The starting design was a helical minibinder of 75 residues with a long, glutamate-rich first stretch. It could not be placed with any certainty on its target, a hemerythrin-like metal-binding domain protein from Noviherbaspirillum. All the structures and binding changes described here came from computation, and none was observed in an experiment.

Target sequence: MCITLTPDSTTLGIAFMDDAHDALHRKLDQFSALSDDAFASAFEELIENVRAHFAEEEQAMQAIDFAGTSCHRGQHVQALSALHHALQRIREGAIAEGREVIGLFSQWLNFHIGSMDAMLALVMRDVQAEKASCVAA

Starting binder: MEDEEEEREEEEEEEEAQEEFIEALMEALKNLSPEEVRRVLISYIKFLLYFNKDNKHTKKLIERLAKILIKALKQ

This is the structural model for those sequences.
């Protein structure tokens, strides 16, 4: 398990997770060039993308009866709550606060991927390998 | 009485979830340099502080992370 401290994403070996993480990182990188007028709409799109991805992870956790579901979902709730609060502040005119939150969330996301998502991916790969072994026999 | 028992059960569940998180955190951090550990913890704490004013469990998590950060700074 590896936490990446650069913009490079951690590759987990689970396609839907790796694809979503890459898309999120690309969207986050775009924010520095956005005008204030475009910021709120882009931030709302980010929240929807984050929510959709978290829902996919939660569905995957349910499918394998993942032991760490409670902790993992709790982090998802915390992150979405922070993002929704920031969107409210952005719509009230606090764009600079929104830009700060993008930076904080980007770093939070890298940590989440390298810790919680990596643990989920490890278990998913083990389940997949176990099924492949049974089929080959 | 029953309100107190339900609240106590919620606190125990949240503390168990935080313990699981702390264990995962320590595993994730073990191969990082001290500078990387400090950066990750500081960024994570800053993000939680952004949303901390109305959530007692978040405040407890921040306290635990801060203790880990302080220990890392001394070593």
């Amino acid at each position: 398990m590896c936490i990446t401290l650069t913009p490079d994403s951690t590759t987990l070996g689970i396609a839907f997770m790796d694809d979503a993480h890459d898309a999120l990182h690309r969207k986050l990188d775009q924010f520095s060039a956005l005008s204030d007028d475009a910021f709120a709409s882009a931030f709302e799109e980010l929240i929807e993308n984050v929510r959709a991805h978290f829902a996919e992870e939660e569905q995957a956790m349910q499918a394998i009866d993942f032991a760490g579901t409670s902790c993992h979902r709790g982090q998802h709730v915390q992150a979405l709550s922070a993002l929704h609060h920031a969107l409210q502040r952005i719509r009230e005119g606090a764009i600079a606060e929104g830009r700060e939150v993008i930076g904080l969330f980007s770093q939070w996301l890298n940590f989440h991927i390298g810790s919680m998502d990596a643990m989920l991916a490890l278990v998913m790969r083990d389940v997949q390998a176990e099924k492949a072994s049974c089929v080959a026999a | 009485m029953e309100d107190e028992e339900e609240e106590r059960e919620e606190e125990e569940e949240e503390e168990e979830a935080q313990e699981e998180f702390i264990e995962a955190l320590m595993e994730a951090l073990k191969n990082l340099s001290p500078e990387e550990v400090r950066r990750v913890l500081i960024s994570y704490i800053k993000f939680l502080l952004y949303f901390n004013k109305d959530n007692k469990h978040t405040k407890k998590l921040i306290e635990r992370l801060a203790k880990i950060l302080i220990k890392a700074l001394k070593q």

Each step made one or two substitutions in the current lead, the best binder up to that point.

## Step 1: Position 20

Tyrosine went in place of Glu20, a first-helix residue with no contacts that could yet be assigned. Predicted affinity was higher, and this design became the current lead. Tyr20 lay against the target's Gly68, Cys71 and Met116, an uncharged patch that probably suited an aromatic ring better than a carboxylate.

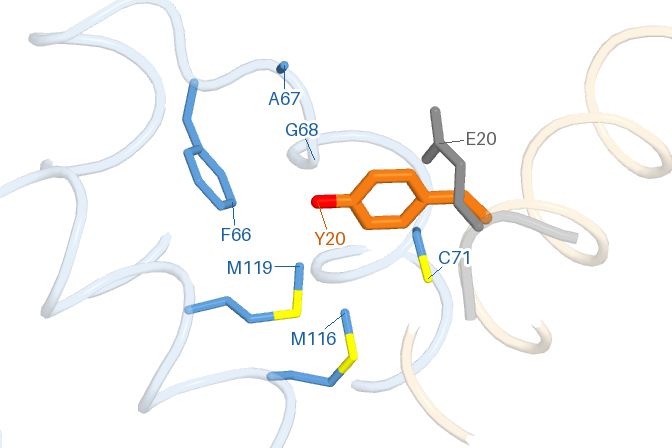
Tyrosine (orange) in place of Glu20 (gray), with target residues including Gly68, Cys71 and Met116 in blue. Dashes in these pictures mark polar contacts in a single prediction; the description keeps to bonds found in a majority of the models.

## Step 2: Position 50

On the second helix, leucine was tried in place of Tyr50, which touched the target's Ala82, His85, Ala86 and Val101 and hydrogen-bonded to its Glu97. The variant was predicted to bind worse and was dropped. It had no reliable placement, perhaps because leucine offered neither the ring's reach nor its hydroxyl.

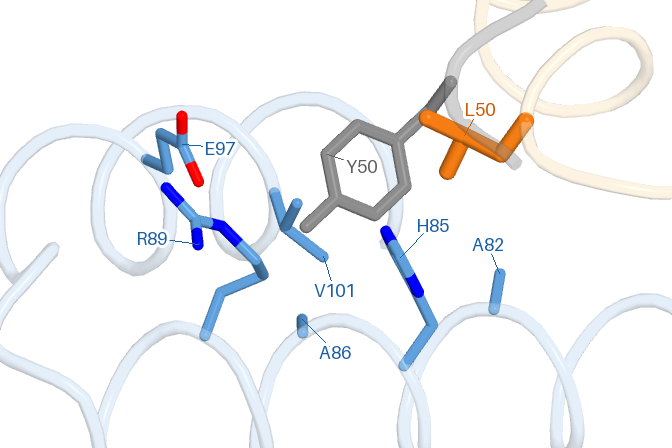
Leucine in place of Tyr50, with the target's His85, Glu97 and Val101.

## Step 3: Position 25

Methionine took the place of Leu25, which rested on the target's Phe111. The result was superior by the score, so Met25 joined Tyr20 in the current lead. Its partner was still Phe111, and the flexible, sulfur-containing chain may simply have fitted that ring more comfortably.

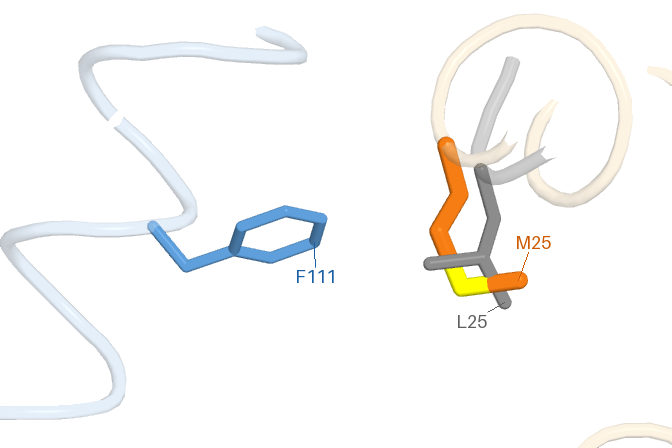
Methionine in place of Leu25, beside the target's Phe111.

## Step 4: Position 31

Next came tyrosine in place of Asn31, which ended the first helix and had no lasting contact with the target. Predicted affinity was much lower, and asparagine stayed. The tyrosine only grazed the target's Ile3 and Leu5, which does not explain so large a loss.

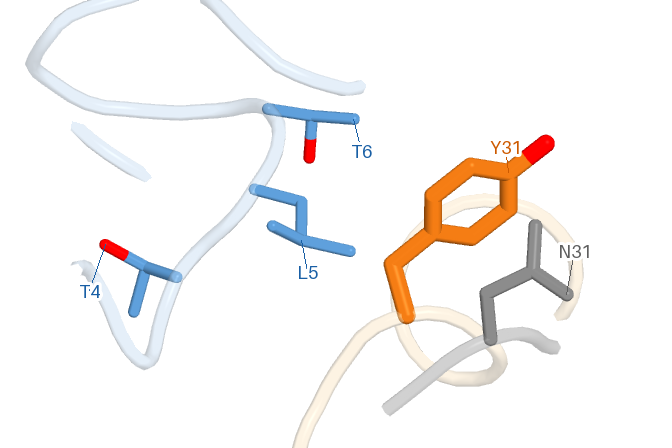
Tyrosine in place of Asn31, with the target's Thr4, Leu5 and Thr6.

## Step 5: Position 27

Aspartate was put in place of Glu27, a first-helix residue without a regular partner on the target. Predicted affinity was essentially unchanged, and the current lead stood. Aspartate found no partner either, so shortening the acidic chain probably mattered little.

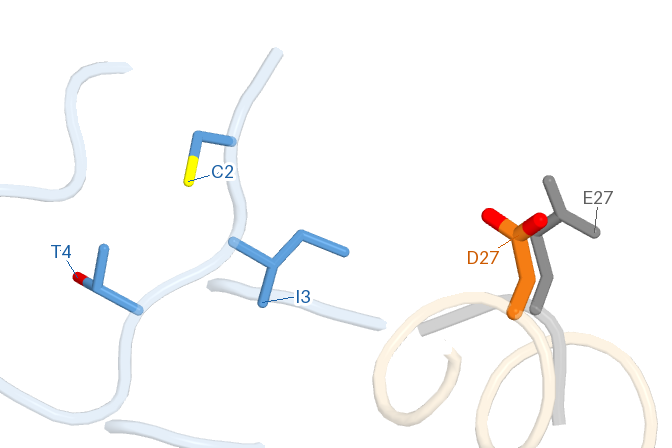
Aspartate in place of Glu27, with the target's Cys2, Ile3 and Thr4.

## Step 6: Position 27 again

Serine then went in place of the same unengaged Glu27. This version was predicted to bind about as well and was not kept. Serine also stayed free of the target, suggesting that the negative charge here was dispensable.

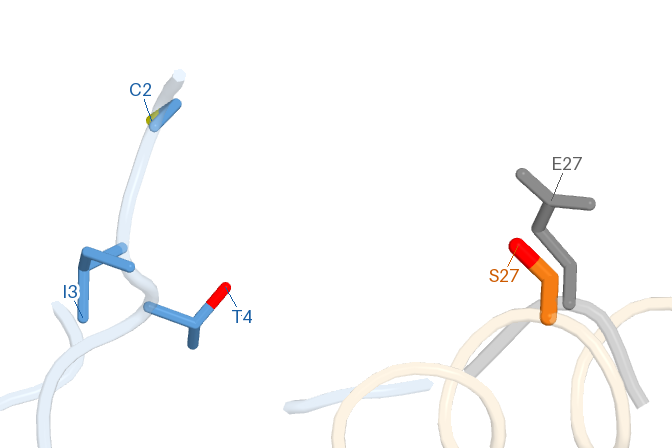
Serine in place of Glu27, with the target's Cys2, Ile3 and Thr4.

## Step 7: Position 47

This step put glycine in place of Phe47, whose ring sat among the target's Ala79, Ala82, Leu104, Phe105 and Trp108. The substitution was expected to reduce affinity and was set aside. The binder shifted to a different pose, with Gly47 just brushing Leu104 and Trp108. Removing the ring likely left a hydrophobic pocket unfilled, and glycine may also have loosened the helix.

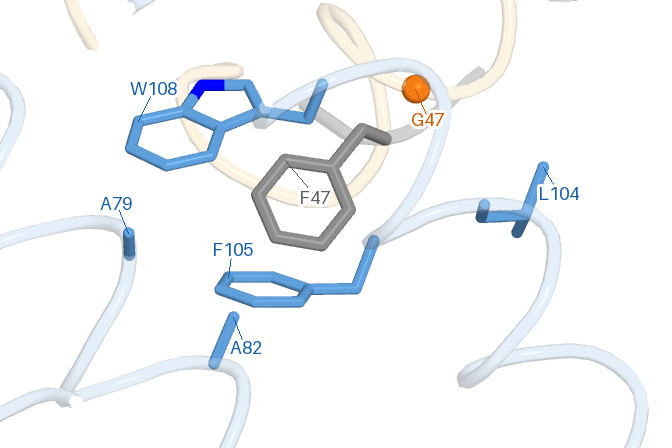
Glycine in place of Phe47, with the target's Leu104, Phe105 and Trp108.

## Step 8: Positions 32 and 50

Phenylalanine went in place of both Leu32, a loop residue with no consistent target contact, and Tyr50, the hydrogen-bond partner of the target's Glu97. The pair was far inferior by the score and was discarded. No dependable pose emerged. Losing the tyrosine hydroxyl is a plausible cause, but the new ring in the loop could also have been responsible.

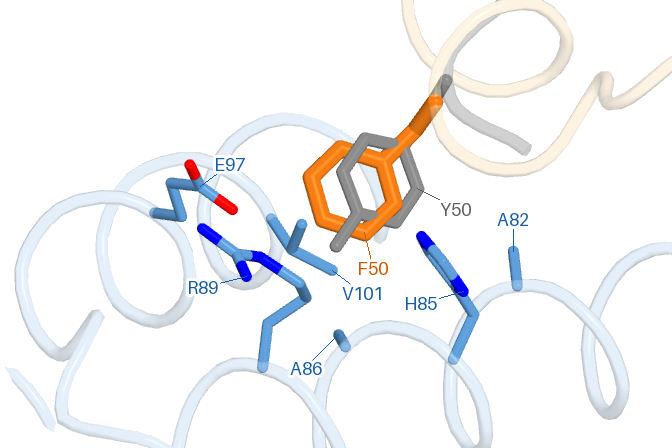
Phenylalanine in place of Tyr50, with the target's His85, Arg89 and Glu97.

## Step 9: Positions 27 and 47

Leucine in place of the free Glu27 came together with tyrosine in place of Phe47, in the pocket by the target's Phe105 and Trp108. The design was predicted to bind much worse, and neither substitution survived. Its position on the target became uncertain. Since position 27 had tolerated changes, suspicion fell on the added hydroxyl, though this step could not separate the two.

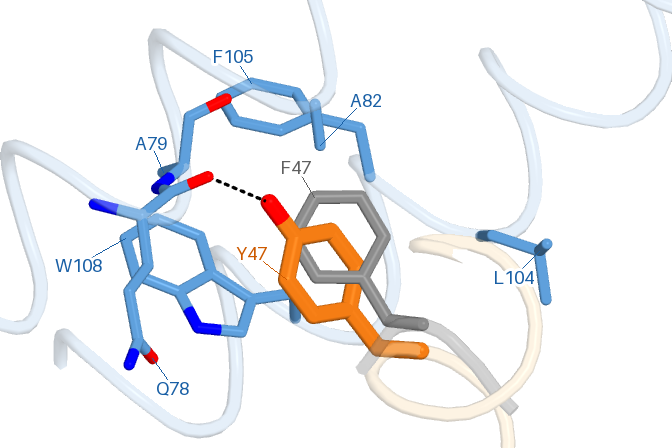
Tyrosine in place of Phe47, with the target's Ala79, Phe105 and Trp108.

## Step 10: Position 50

Tryptophan was tested in place of Tyr50, which spanned the target's surface from Ala82 and His85 to Glu97 and Val101. Predicted affinity was sharply lower, so tyrosine remained. Trp50 touched the target's His85, Ala86, Val101 and Leu104 but lost Ala82 and the hydrogen bond to Glu97. A larger ring apparently could not make up for tyrosine's shape and polar tip.

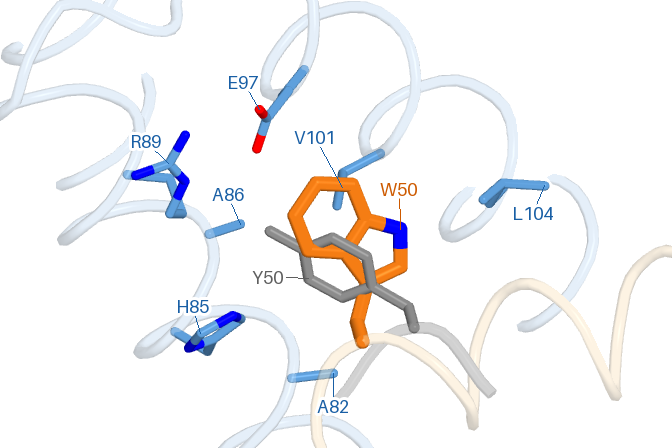
Tryptophan in place of Tyr50, with the target's His85, Glu97 and Leu104.

## Step 11: Positions 17 and 27

Isoleucine went in place of Ala17, which touched the target's Cys71, and leucine in place of the partnerless Glu27. By the score this was roughly a tie, and neither was adopted. Ile17 reached the target's Ser70 as well as Cys71, while Leu27 stayed unengaged. Elsewhere, the binder's Leu29 left the target's Phe111, and the binder's Tyr44 lost its hydrogen bond to the target's Trp108. Gains and losses may have cancelled.

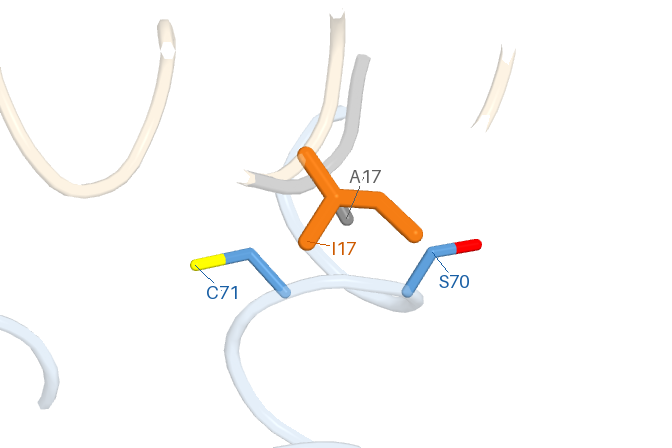
Isoleucine in place of Ala17, with the target's Ser70 and Cys71.

## Step 12: Position 25

Tryptophan took the place of Met25, which leaned on the target's Phe111. The variant was inferior by the score, and methionine was retained. Trp25 still met Phe111, but the binder's Phe21 no longer did, so the bulky ring may have crowded out a useful neighbor.

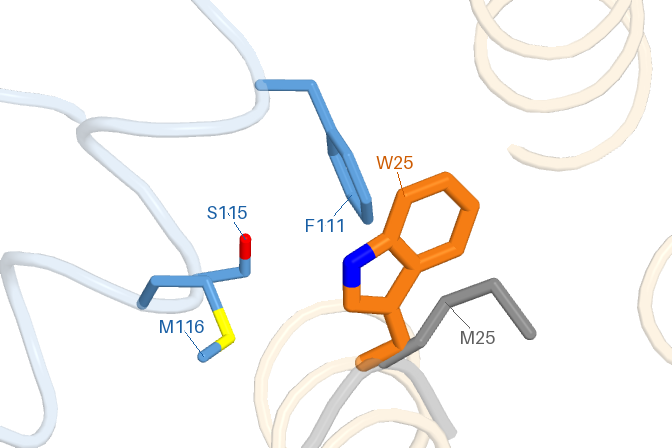
Tryptophan in place of Met25, with the target's Phe111, Ser115 and Met116.

## Step 13: Positions 27 and 47

Alanine in place of Glu27, which held nothing on the target, was paired with leucine in place of the pocket residue Phe47. Together they were expected to reduce affinity greatly, and both were dropped. The binder again lacked a clear pose. Leucine may have filled the pocket less well than a flat ring, although it was not tested alone.

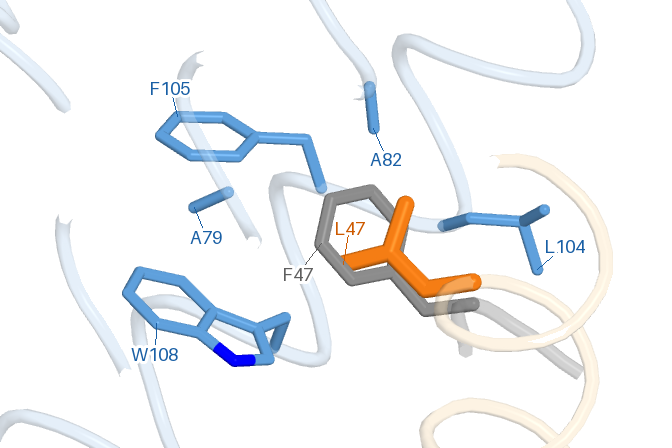
Leucine in place of Phe47, with the target's Ala82, Leu104 and Trp108.

## Step 14: Position 51

Leucine was introduced in place of Phe51, which covered the target's Ser81, Ala82 and His85. Predicted affinity was lower, and the current lead held. Leu51 kept Ser81 and Ala82 but traded His85 for the target's Gln78. On the binder's first helix, Ala24 settled against the target's Ser115, while Phe21 lost the target's Cys71. The missing ring contact with His85 may account for the decline.

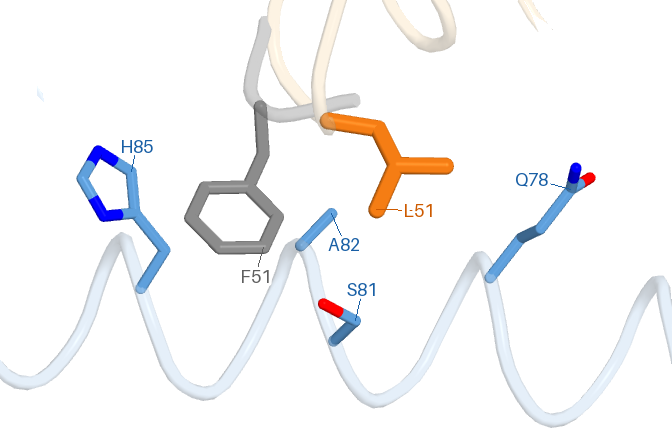
Leucine in place of Phe51, with the target's Gln78, Ser81, Ala82 and His85.

## Step 15: Position 47

Tyrosine in place of Phe47 was now tried alone, in the pocket lined by the target's Ala79, Ala82, Leu104, Phe105 and Trp108. This design was predicted to bind far worse and was rejected. No convincing pose remained. The hydroxyl was therefore enough to cause a loss like that of step 9, probably because burying a polar group in a snug, nonpolar space is costly.

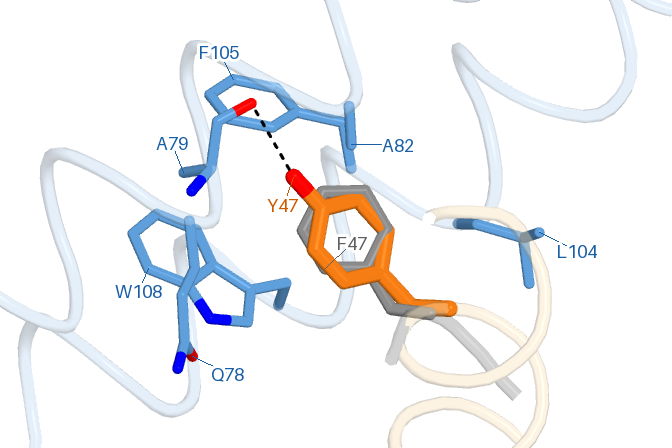
Tyrosine in place of Phe47, with the target's Ala79, Ala82, Phe105 and Trp108.

## Step 16: Positions 24 and 32

Leucine went in place of Ala24, which only skimmed the target's Ser115 and Met116, and methionine in place of the unengaged loop residue Leu32. The combination was expected to enhance affinity, and both entered the current lead. Leu24 nestled against the target's Met116 and Met119, and Met32 reached its Phe111. Meanwhile the binder's Tyr20 lost touch with Met116, and its Leu29 with Phe111. The new hydrophobic packing presumably outweighed those losses, but neither substitution can be credited separately.

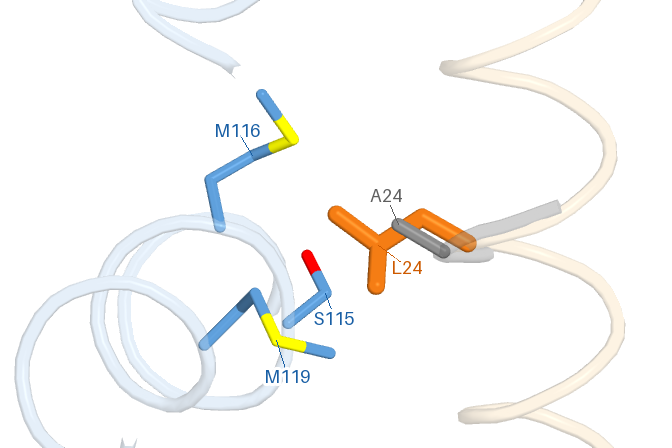
Leucine in place of Ala24, with the target's Ser115, Met116 and Met119.

## Step 17: Position 24

Isoleucine followed in place of the new Leu24, which lay on the target's Met116 and Met119. Predicted affinity was higher, making this the current lead. Ile24 held both methionines and added the target's Ser115. The two side chains are the same size, so branching closer to the backbone likely gave a closer fit.

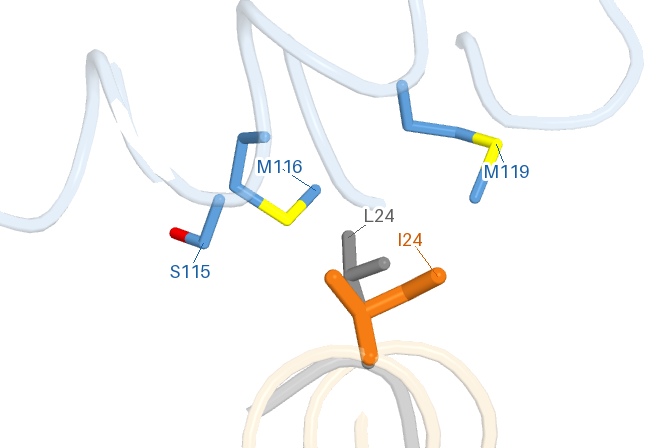
Isoleucine in place of Leu24, with the target's Ser115, Met116 and Met119.

## Step 18: Position 40

Threonine was put in place of Val40, a second-helix neighbor of the target's Phe111. Predicted affinity hardly moved, and valine stayed. Thr40 kept that contact, although the binder's Met32 lost one with the target's Leu5. Threonine's valine-like shape probably sufficed here.

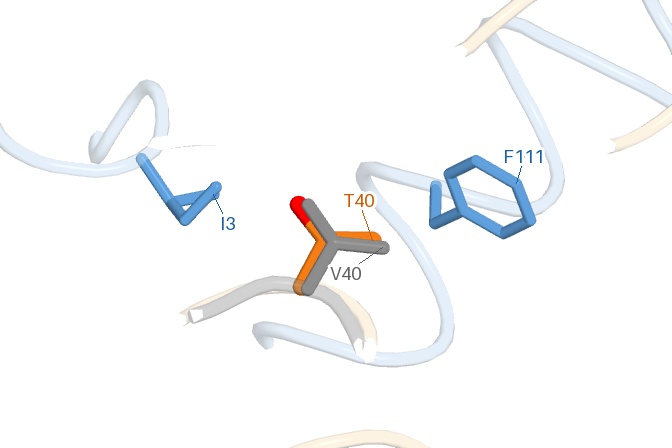
Threonine in place of Val40, with the target's Ile3 and Phe111.

## Step 19: Position 36

Tyrosine took the place of Glu36, which sat early in the second helix without a stable target contact. The variant was about level by the score and was not carried forward. The binder's Tyr36 and Ala28 met the target's Pro7, while its Glu27 and Tyr20 reached the target's Leu5 and Met116, respectively. However, the binder's Met32 let go of the target's Leu5 and Phe111, possibly offsetting those gains.

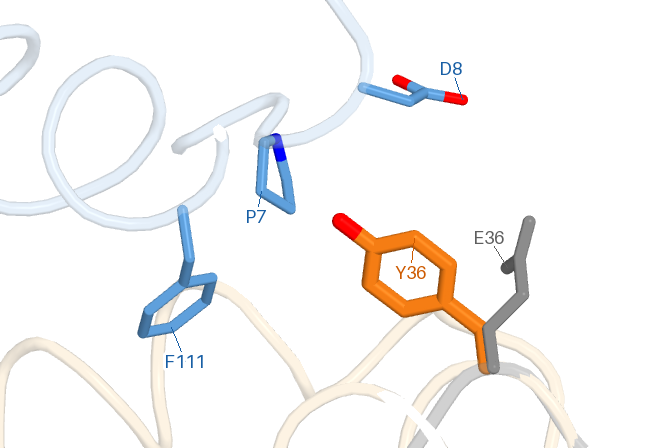
Tyrosine in place of Glu36, with the target's Pro7, Asp8 and Phe111.

## What the predictions favor

The best design came from step 17 and carried Tyr20, Ile24, Met25 and Met32. It was predicted to bind far better than the starting design, with a confidently modelled interface.

Final binder: MEDEEEEREEEEEEEEAQEYFIEIMMEALKNMSPEEVRRVLISYIKFLLYFNKDNKHTKKLIERLAKILIKALKQ

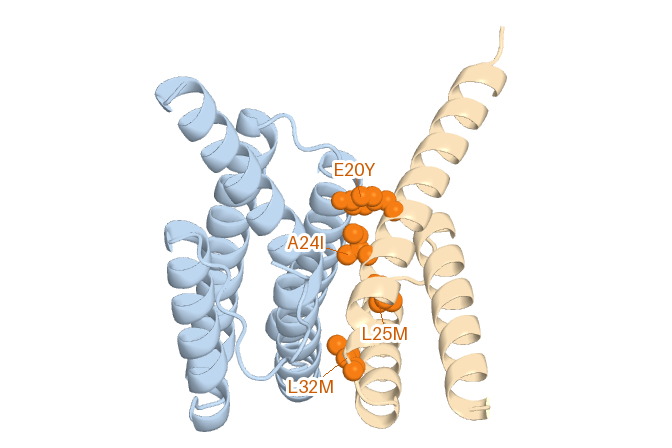
The final complex, with the target in pale blue, the binder in pale orange and side chains that differ from the start as orange spheres.

On the binder's second helix, the predictions favor specific aromatic residues. Position 47 calls for phenylalanine in the nonpolar pocket by the target's Leu104, Phe105 and Trp108. Position 50 calls for tyrosine, which both lies against the target's His85 and hydrogen-bonds to its Glu97. At position 51, phenylalanine is preferred to leucine. The binder's Tyr44 hydrogen-bonded to the target's Gln75 and Trp108, but its importance was never tested directly.

On the first helix and the following loop, the predictions favor well-fitted, mostly hydrophobic side chains. That means tyrosine at 20 by the target's Gly68 and Cys71, isoleucine at 24 against its Met116 and Met119, and methionine at 25 on its Phe111. Methionine at 32 also reached Phe111, though it was only tested as part of a pair.

The substitutions to avoid are glycine or tyrosine at 47, leucine or tryptophan at 50, tryptophan at 25 and tyrosine at 31. Those tried singly at 27, 36 and 40 made little predicted difference. Overall, the modelled target rewards side chains that match its surface in shape and polarity more than it rewards added bulk.